A lysine on a helix, offering both a positive charge and a long hydrocarbon stem, is the most distinctive residue of this site on the target, a zinc-binding protein. The binder is a nanobody. Every structure and binding outcome here is a computational prediction, and none comes from an assay.

Target sequence: MMSIGILPCQGSSNTGMMTNKVTLNKVDGKEFKTVCALGLPLGIEGIIKNAKSNEGFVALNGCPIKCASKALLSVGIDDFKEITVTDLGIQKNGNMKDETGIEKLSDKLDEVVESLRKIQ

Starting nanobody: QVQLVESGGGLVQPGGSLRLSCAASGFTFSRIFVNWYRQVPGQGLEWVTSILDTGITNYADSVKGRFTVSRDNPKSTVSLQMNSLKPEDTGVYYCMAFDFYSDEPPHWGQGTQVTVSS

Numbering runs sequentially along each chain and follows no antibody scheme. The nanobody's CDR3 loop meets that lysine, target K70, while CDR1 and CDR2 lie against target P41, L73 and S74. In the framework, binder W47 rests on target V75 and G76, and binder Y37 hydrogen-bonds to target D78. Substitutions are always in the binder, and each variant is made from the incumbent, the best design so far.

Q: In CDR3, the backbone of D99 hydrogen-bonds to target K70, and P106 grazes target L73. What follows from D99G with P106D?

A: Predicted affinity decreases sharply, and no reliable pose emerges. Adding glycine and removing proline could both loosen the loop, though their effects cannot be separated.

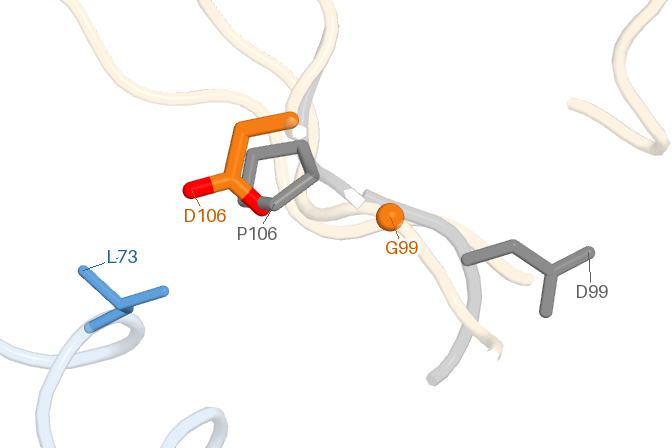
D99G and P106D overlaid on the earlier pose near target L73, with old side chains gray, new ones orange and target residues blue. The close-ups each come from a single predicted structure, whose polar contacts are dashed; some don't hold up in repeat predictions, and the text doesn't count them.

Q: F33 in CDR1 lies against target P41 and S74. How does F33N fare?

A: It is a far poorer predicted binder, with no dependable placement. A small polar amide probably cannot replace an aromatic face against the proline ring.

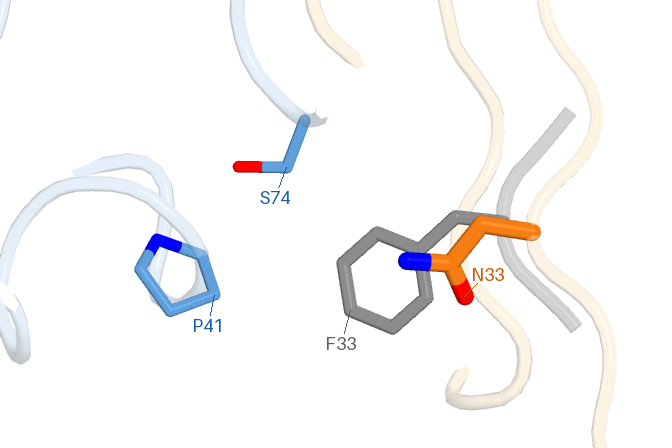
F33N beside target P41 and S74.

Q: S50 in CDR2 hydrogen-bonds to the backbone of target S74. What does S50G do?

A: The variant is superior by the score and becomes the incumbent. G50 has no steady contact, binder N35 loses its hydrogen bond to target L73, and binder L52 leaves target P41. These losses do not explain the gain.

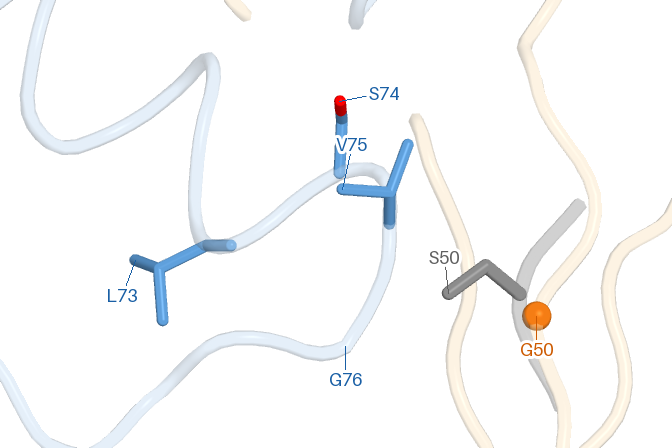
S50G with target L73, S74, V75 and G76.

Q: N58 in CDR2 brushes target I48, S74 and V75. F100 in CDR3 nestles among target P41, C67, K70 and A71, its backbone bonded to K70. What about N58M with F100E?

A: By the model, this variant is much less likely to bind, and its pose is uncertain. A carboxylate in a largely nonpolar hollow is a plausible cause, although N58M may contribute.

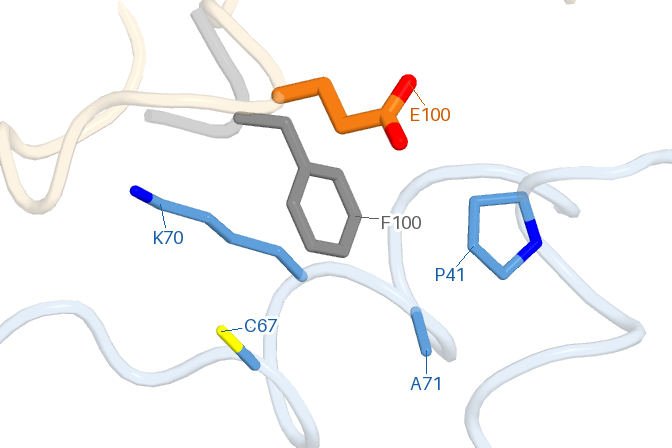
F100E overlaid on the earlier pose, among target P41, C67, K70 and A71.

Q: L52 in CDR2 leans on target S74, and the backbone of S102 in CDR3 bonds to target K70. How do L52S and S102D compare?

A: Predicted affinity increases, and both are carried forward. S52 only skims target P41, while D102 keeps the backbone bond and adds a salt bridge to K70. Binder N35 regains its bond to target L73, and binder F100 loses its bond to K70. Charge pairing may help, but neither substitution is tested alone.

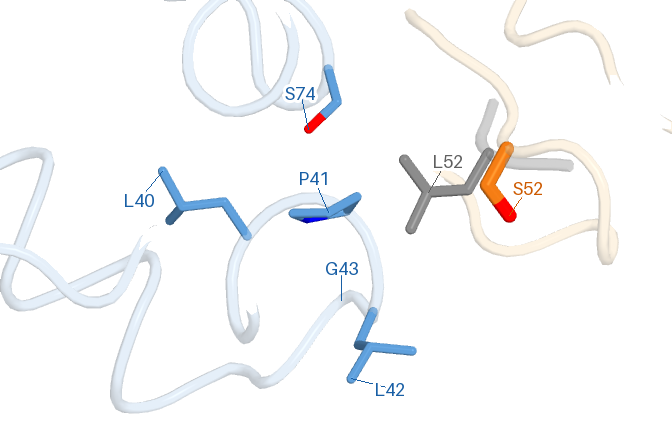
L52S near target P41, L42, G43 and S74.

Q: T54 in CDR2 makes no lasting contact with the target. What comes of T54S?

A: The variant is about level by the score, so the incumbent stays. Serine also stays clear of the target, so the missing methyl presumably matters little.

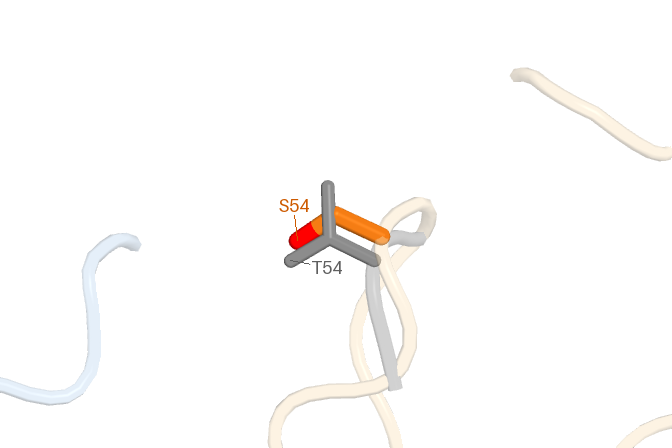
T54S, with no target residue close enough to draw.

Q: F100 sits against target P41, C67, K70 and A71, and D102 holds K70 by backbone and charge. What happens with F100S and D102E?

A: The result is far inferior by the score. Both new residues bond to K70 through their backbones, but the ring's packing and the salt bridge to K70 vanish. A new bridge from binder D103 to target K66 apparently cannot compensate.

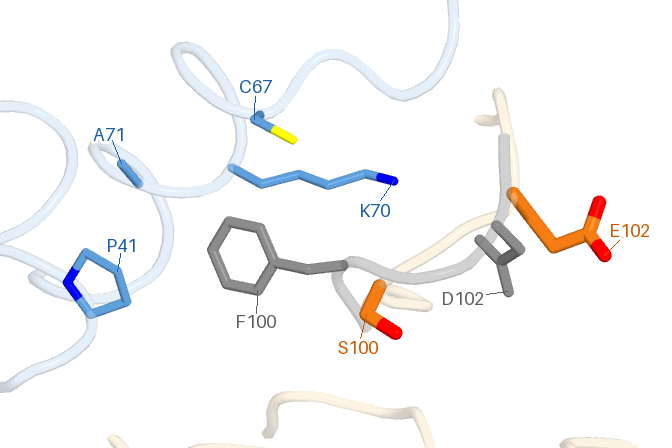
F100S and D102E with target P41, C67, K70 and A71.

Q: N35 in CDR1 bonds to the backbone of target L73, and F98 in CDR3 covers target K70, L73 and S74. Where do N35G and F98I lead?

A: Predicted affinity decreases greatly. I98 reaches the same residues, but G35 has no stable contact. Binder Y37 shifts from target D78 to L73 and G76, and binder E104 gains a backbone bond to K70. The smaller side chains may let the interface settle less favorably.

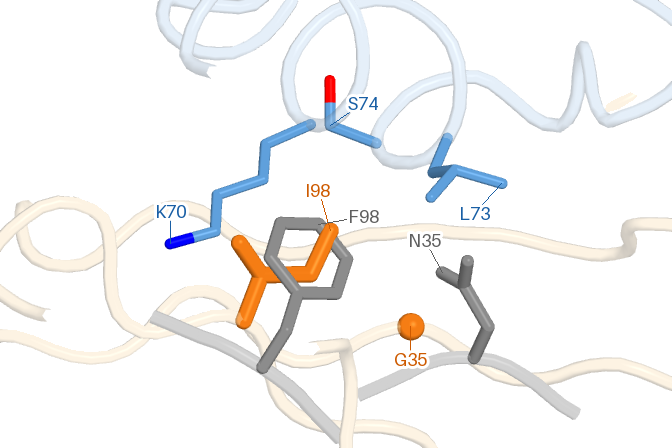
F98I and N35G with target K70, L73 and S74.

Q: In CDR2, S52 skims target P41 and I56 rests on target L42. What is the effect of S52F with I56P?

A: Predicted affinity is essentially unchanged, and neither is kept. F52 meets target P41, G43 and V75, but P56 loses L42. The bond from binder N35 to target L73 also goes, as does the contact of binder W47 with V75, so gains and losses may cancel.

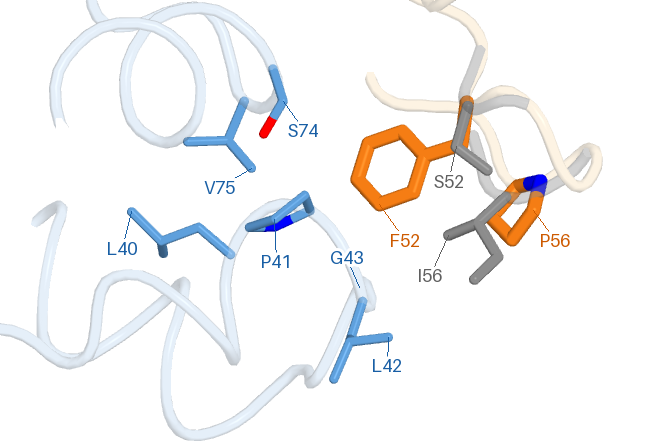
S52F and I56P near target P41, L42, G43 and V75.

Q: F98 covers target K70, L73 and S74, and the backbone of D99 bonds to K70. How does F98Y with D99E do?

A: It is a poorer predicted binder. Y98 hydrogen-bonds to the backbones of K70 and S74 and still lies against K70 and L73. E99 keeps its backbone bond, and binder F100 regains one to K70. Perhaps the added bonds do not repay the cost of taking a hydroxyl out of water, though E99 could also be responsible.

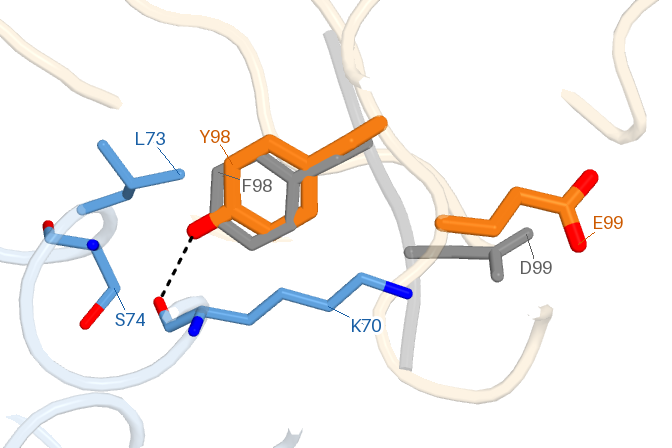
F98Y and D99E with target K70, L73 and S74.

Q: D102 pairs with target K70, and its neighbor D103 touches target P64. What do D102L and D103Y bring?

A: The variant is far less likely to bind, by the model. Y103 still touches P64, and L102 retains the backbone bond without the salt bridge. Binder F100 gains a backbone bond to K70 but leaves target A71. Removing negative charge near the lysine may be the cost.

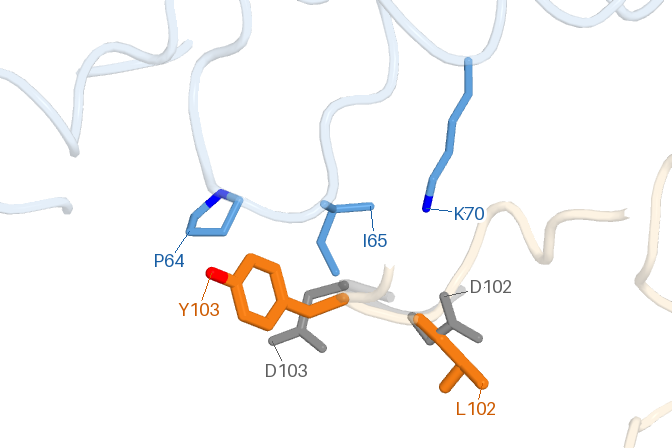
D103Y and D102L with target P64, I65 and K70.

Q: F98 contacts target K70, L73 and S74, while F100 contacts target P41, C67, K70 and A71. What about F98L with F100W?

A: This pair is inferior by the score. W100 keeps the same partners, but L98 no longer reaches K70. Binder N35 loses its bond to L73, and binder Y37 its packing against target D78. Either the shorter leucine or the bulkier tryptophan could disturb the fit.

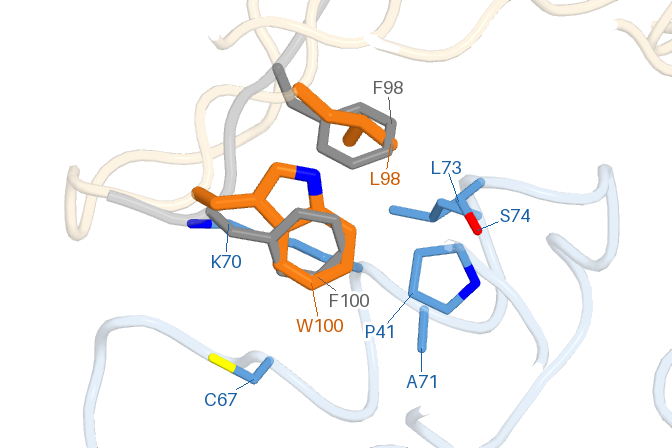
F100W and F98L with target P41, C67, K70, A71, L73 and S74.

Q: D103 lies against target P64, in a loop. What does D103F do alone?

A: By the model, binding is about as likely as before, and the incumbent stands. F103 reaches target I65 as well as P64. The acid here seems dispensable, which points toward D102L as the likelier trouble in the earlier pair.

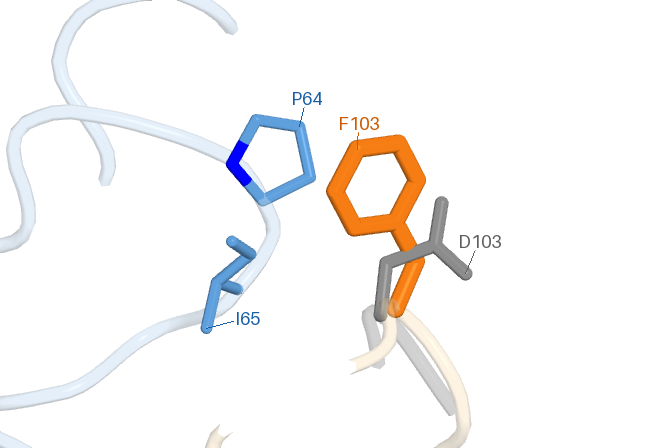
D103F beside target P64 and I65.

Q: N58 lightly touches target I48, S74 and V75, and the backbone of D99 bonds to target K70. How do N58V and D99W fare?

A: Predicted affinity decreases steeply. V58 settles against V75 and W99 preserves the backbone bond, so the contacts leave the drop unexplained.

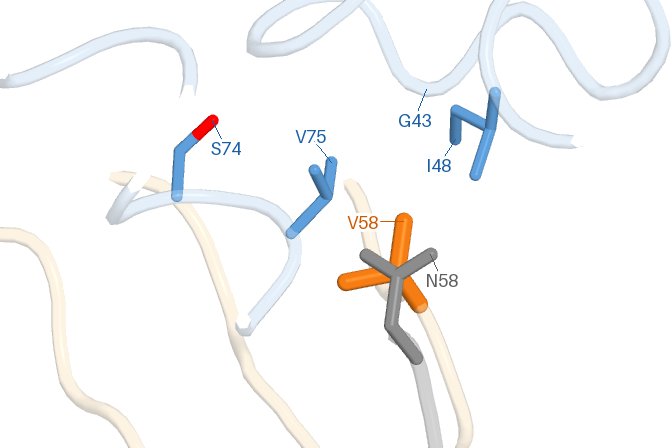
N58V with target G43, I48, S74 and V75.

Q: F100 occupies the hollow formed by target P41, C67, K70 and A71, and D103 meets target P64. What follows from F100V with D103A?

A: The variant is a much poorer predicted binder. A103 keeps P64, but V100 merely grazes target I65 and K70. Binder F33 also leaves P41, and binder F98 leaves target S74. Valine is probably too short to fill the hollow.

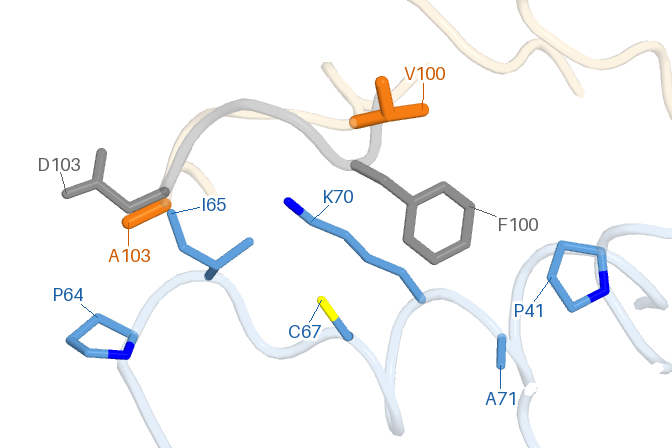
F100V and D103A with target P41, P64, I65, C67, K70 and A71.

Q: F98 spans target K70, L73 and S74. What does F98T change?

A: It is less likely to bind, by the model. T98 only brushes L73, and binder Y37 loses its hydrogen bond to target D78. This single substitution suggests that the helix surface favors a broad side chain.

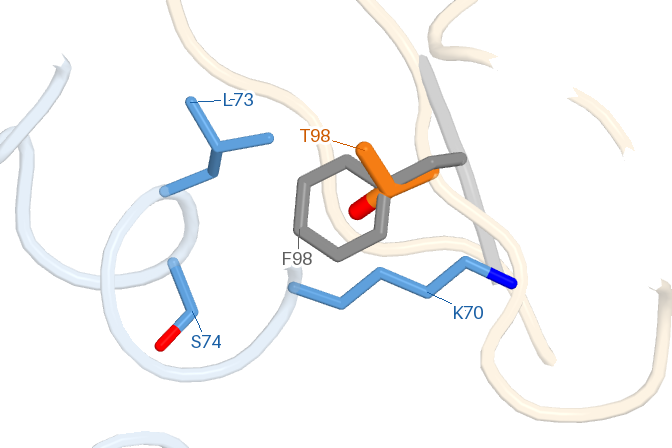
F98T with target K70, L73 and S74.

Q: F33 rests on target P41 and S74. How does F33P compare?

A: It is far inferior by the score and cannot be placed with confidence. Proline may distort CDR1, but since asparagine fares similarly, loss of the aromatic ring is the simpler inference.

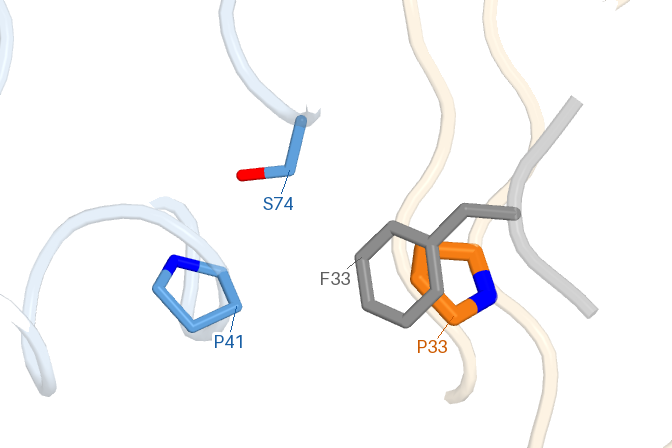
F33P beside target P41 and S74.

Q: D99 bonds through its backbone to target K70, and D103 touches target P64. What comes of D99S with D103V?

A: Predicted affinity increases, and this variant becomes the incumbent. S99 keeps the backbone bond and V103 contacts target P64 and I65, while binder F100 leaves target A71. Valine plausibly suits that nonpolar patch, yet D103F reaches it without benefit, so D99S may matter too.

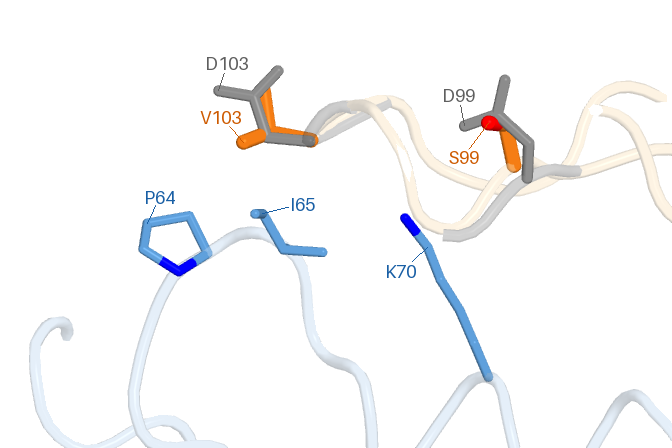
D103V and D99S with target P64, I65 and K70.

Q: F33 meets target P41 and S74, and F100 meets target P41, C67 and K70. What happens with F33S and F100I?

A: This is a far poorer predicted binder, with no trustworthy pose. Removing both rings around P41 probably dismantles a central part of the interface.

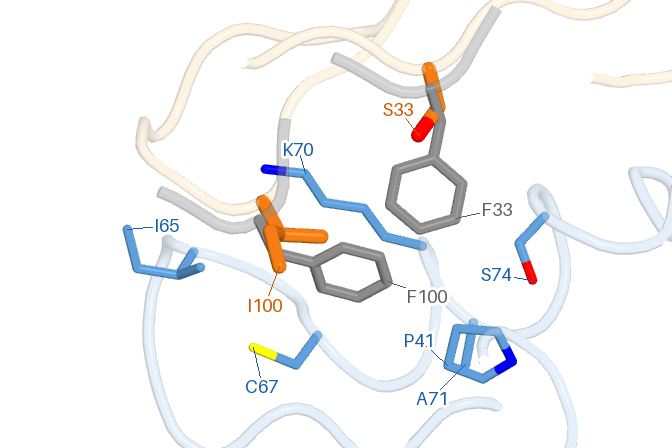
F100I and F33S near target P41, C67, K70 and S74.

The best design overall carries S50G, L52S, D99S, S102D and D103V. It is far superior to the start by the score, and its interface is predicted with confidence.

Final nanobody: QVQLVESGGGLVQPGGSLRLSCAASGFTFSRIFVNWYRQVPGQGLEWVTGISDTGITNYADSVKGRFTVSRDNPKSTVSLQMNSLKPEDTGVYYCMAFSFYDVEPPHWGQGTQVTVSS

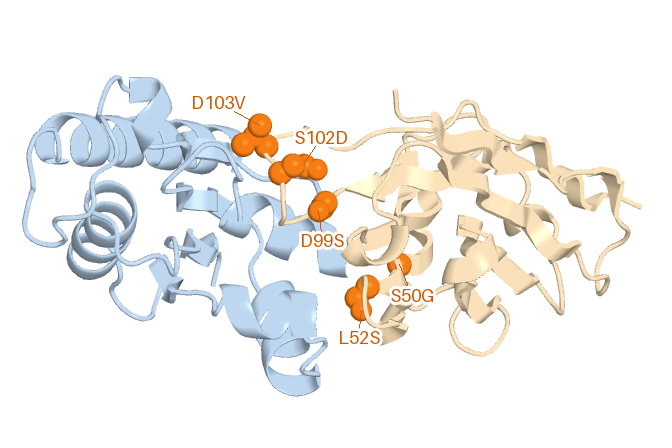
The final complex, with the target pale blue, the binder pale orange and side chains that differ from the start as orange spheres.

On this target, the predictions favor phenylalanines at the center of the binder's interface: F33 against target P41 and S74, F100 against target P41, C67 and K70, and F98 along target K70, L73 and S74. Every variant replacing one of them fares worse, although F100 is never changed alone. Around them, binder N35 and Y37 supply hydrogen bonds, while binder W47 and I56 supply nonpolar packing.

The predictions also favor a CDR3 whose backbone engages target K70 from positions 99 and 102. Aspartate appears to suit 102, though its salt bridge is not among the final modelled contacts. Serine at 99 is favored together with valine at the fairly tolerant 103, and small residues serve at 50 and 52. They argue against shrinking the central rings or making them polar and, less certainly, against glycine or bulky residues at 99. Added hydrogen bonds or contacts alone do not ensure a better predicted binder.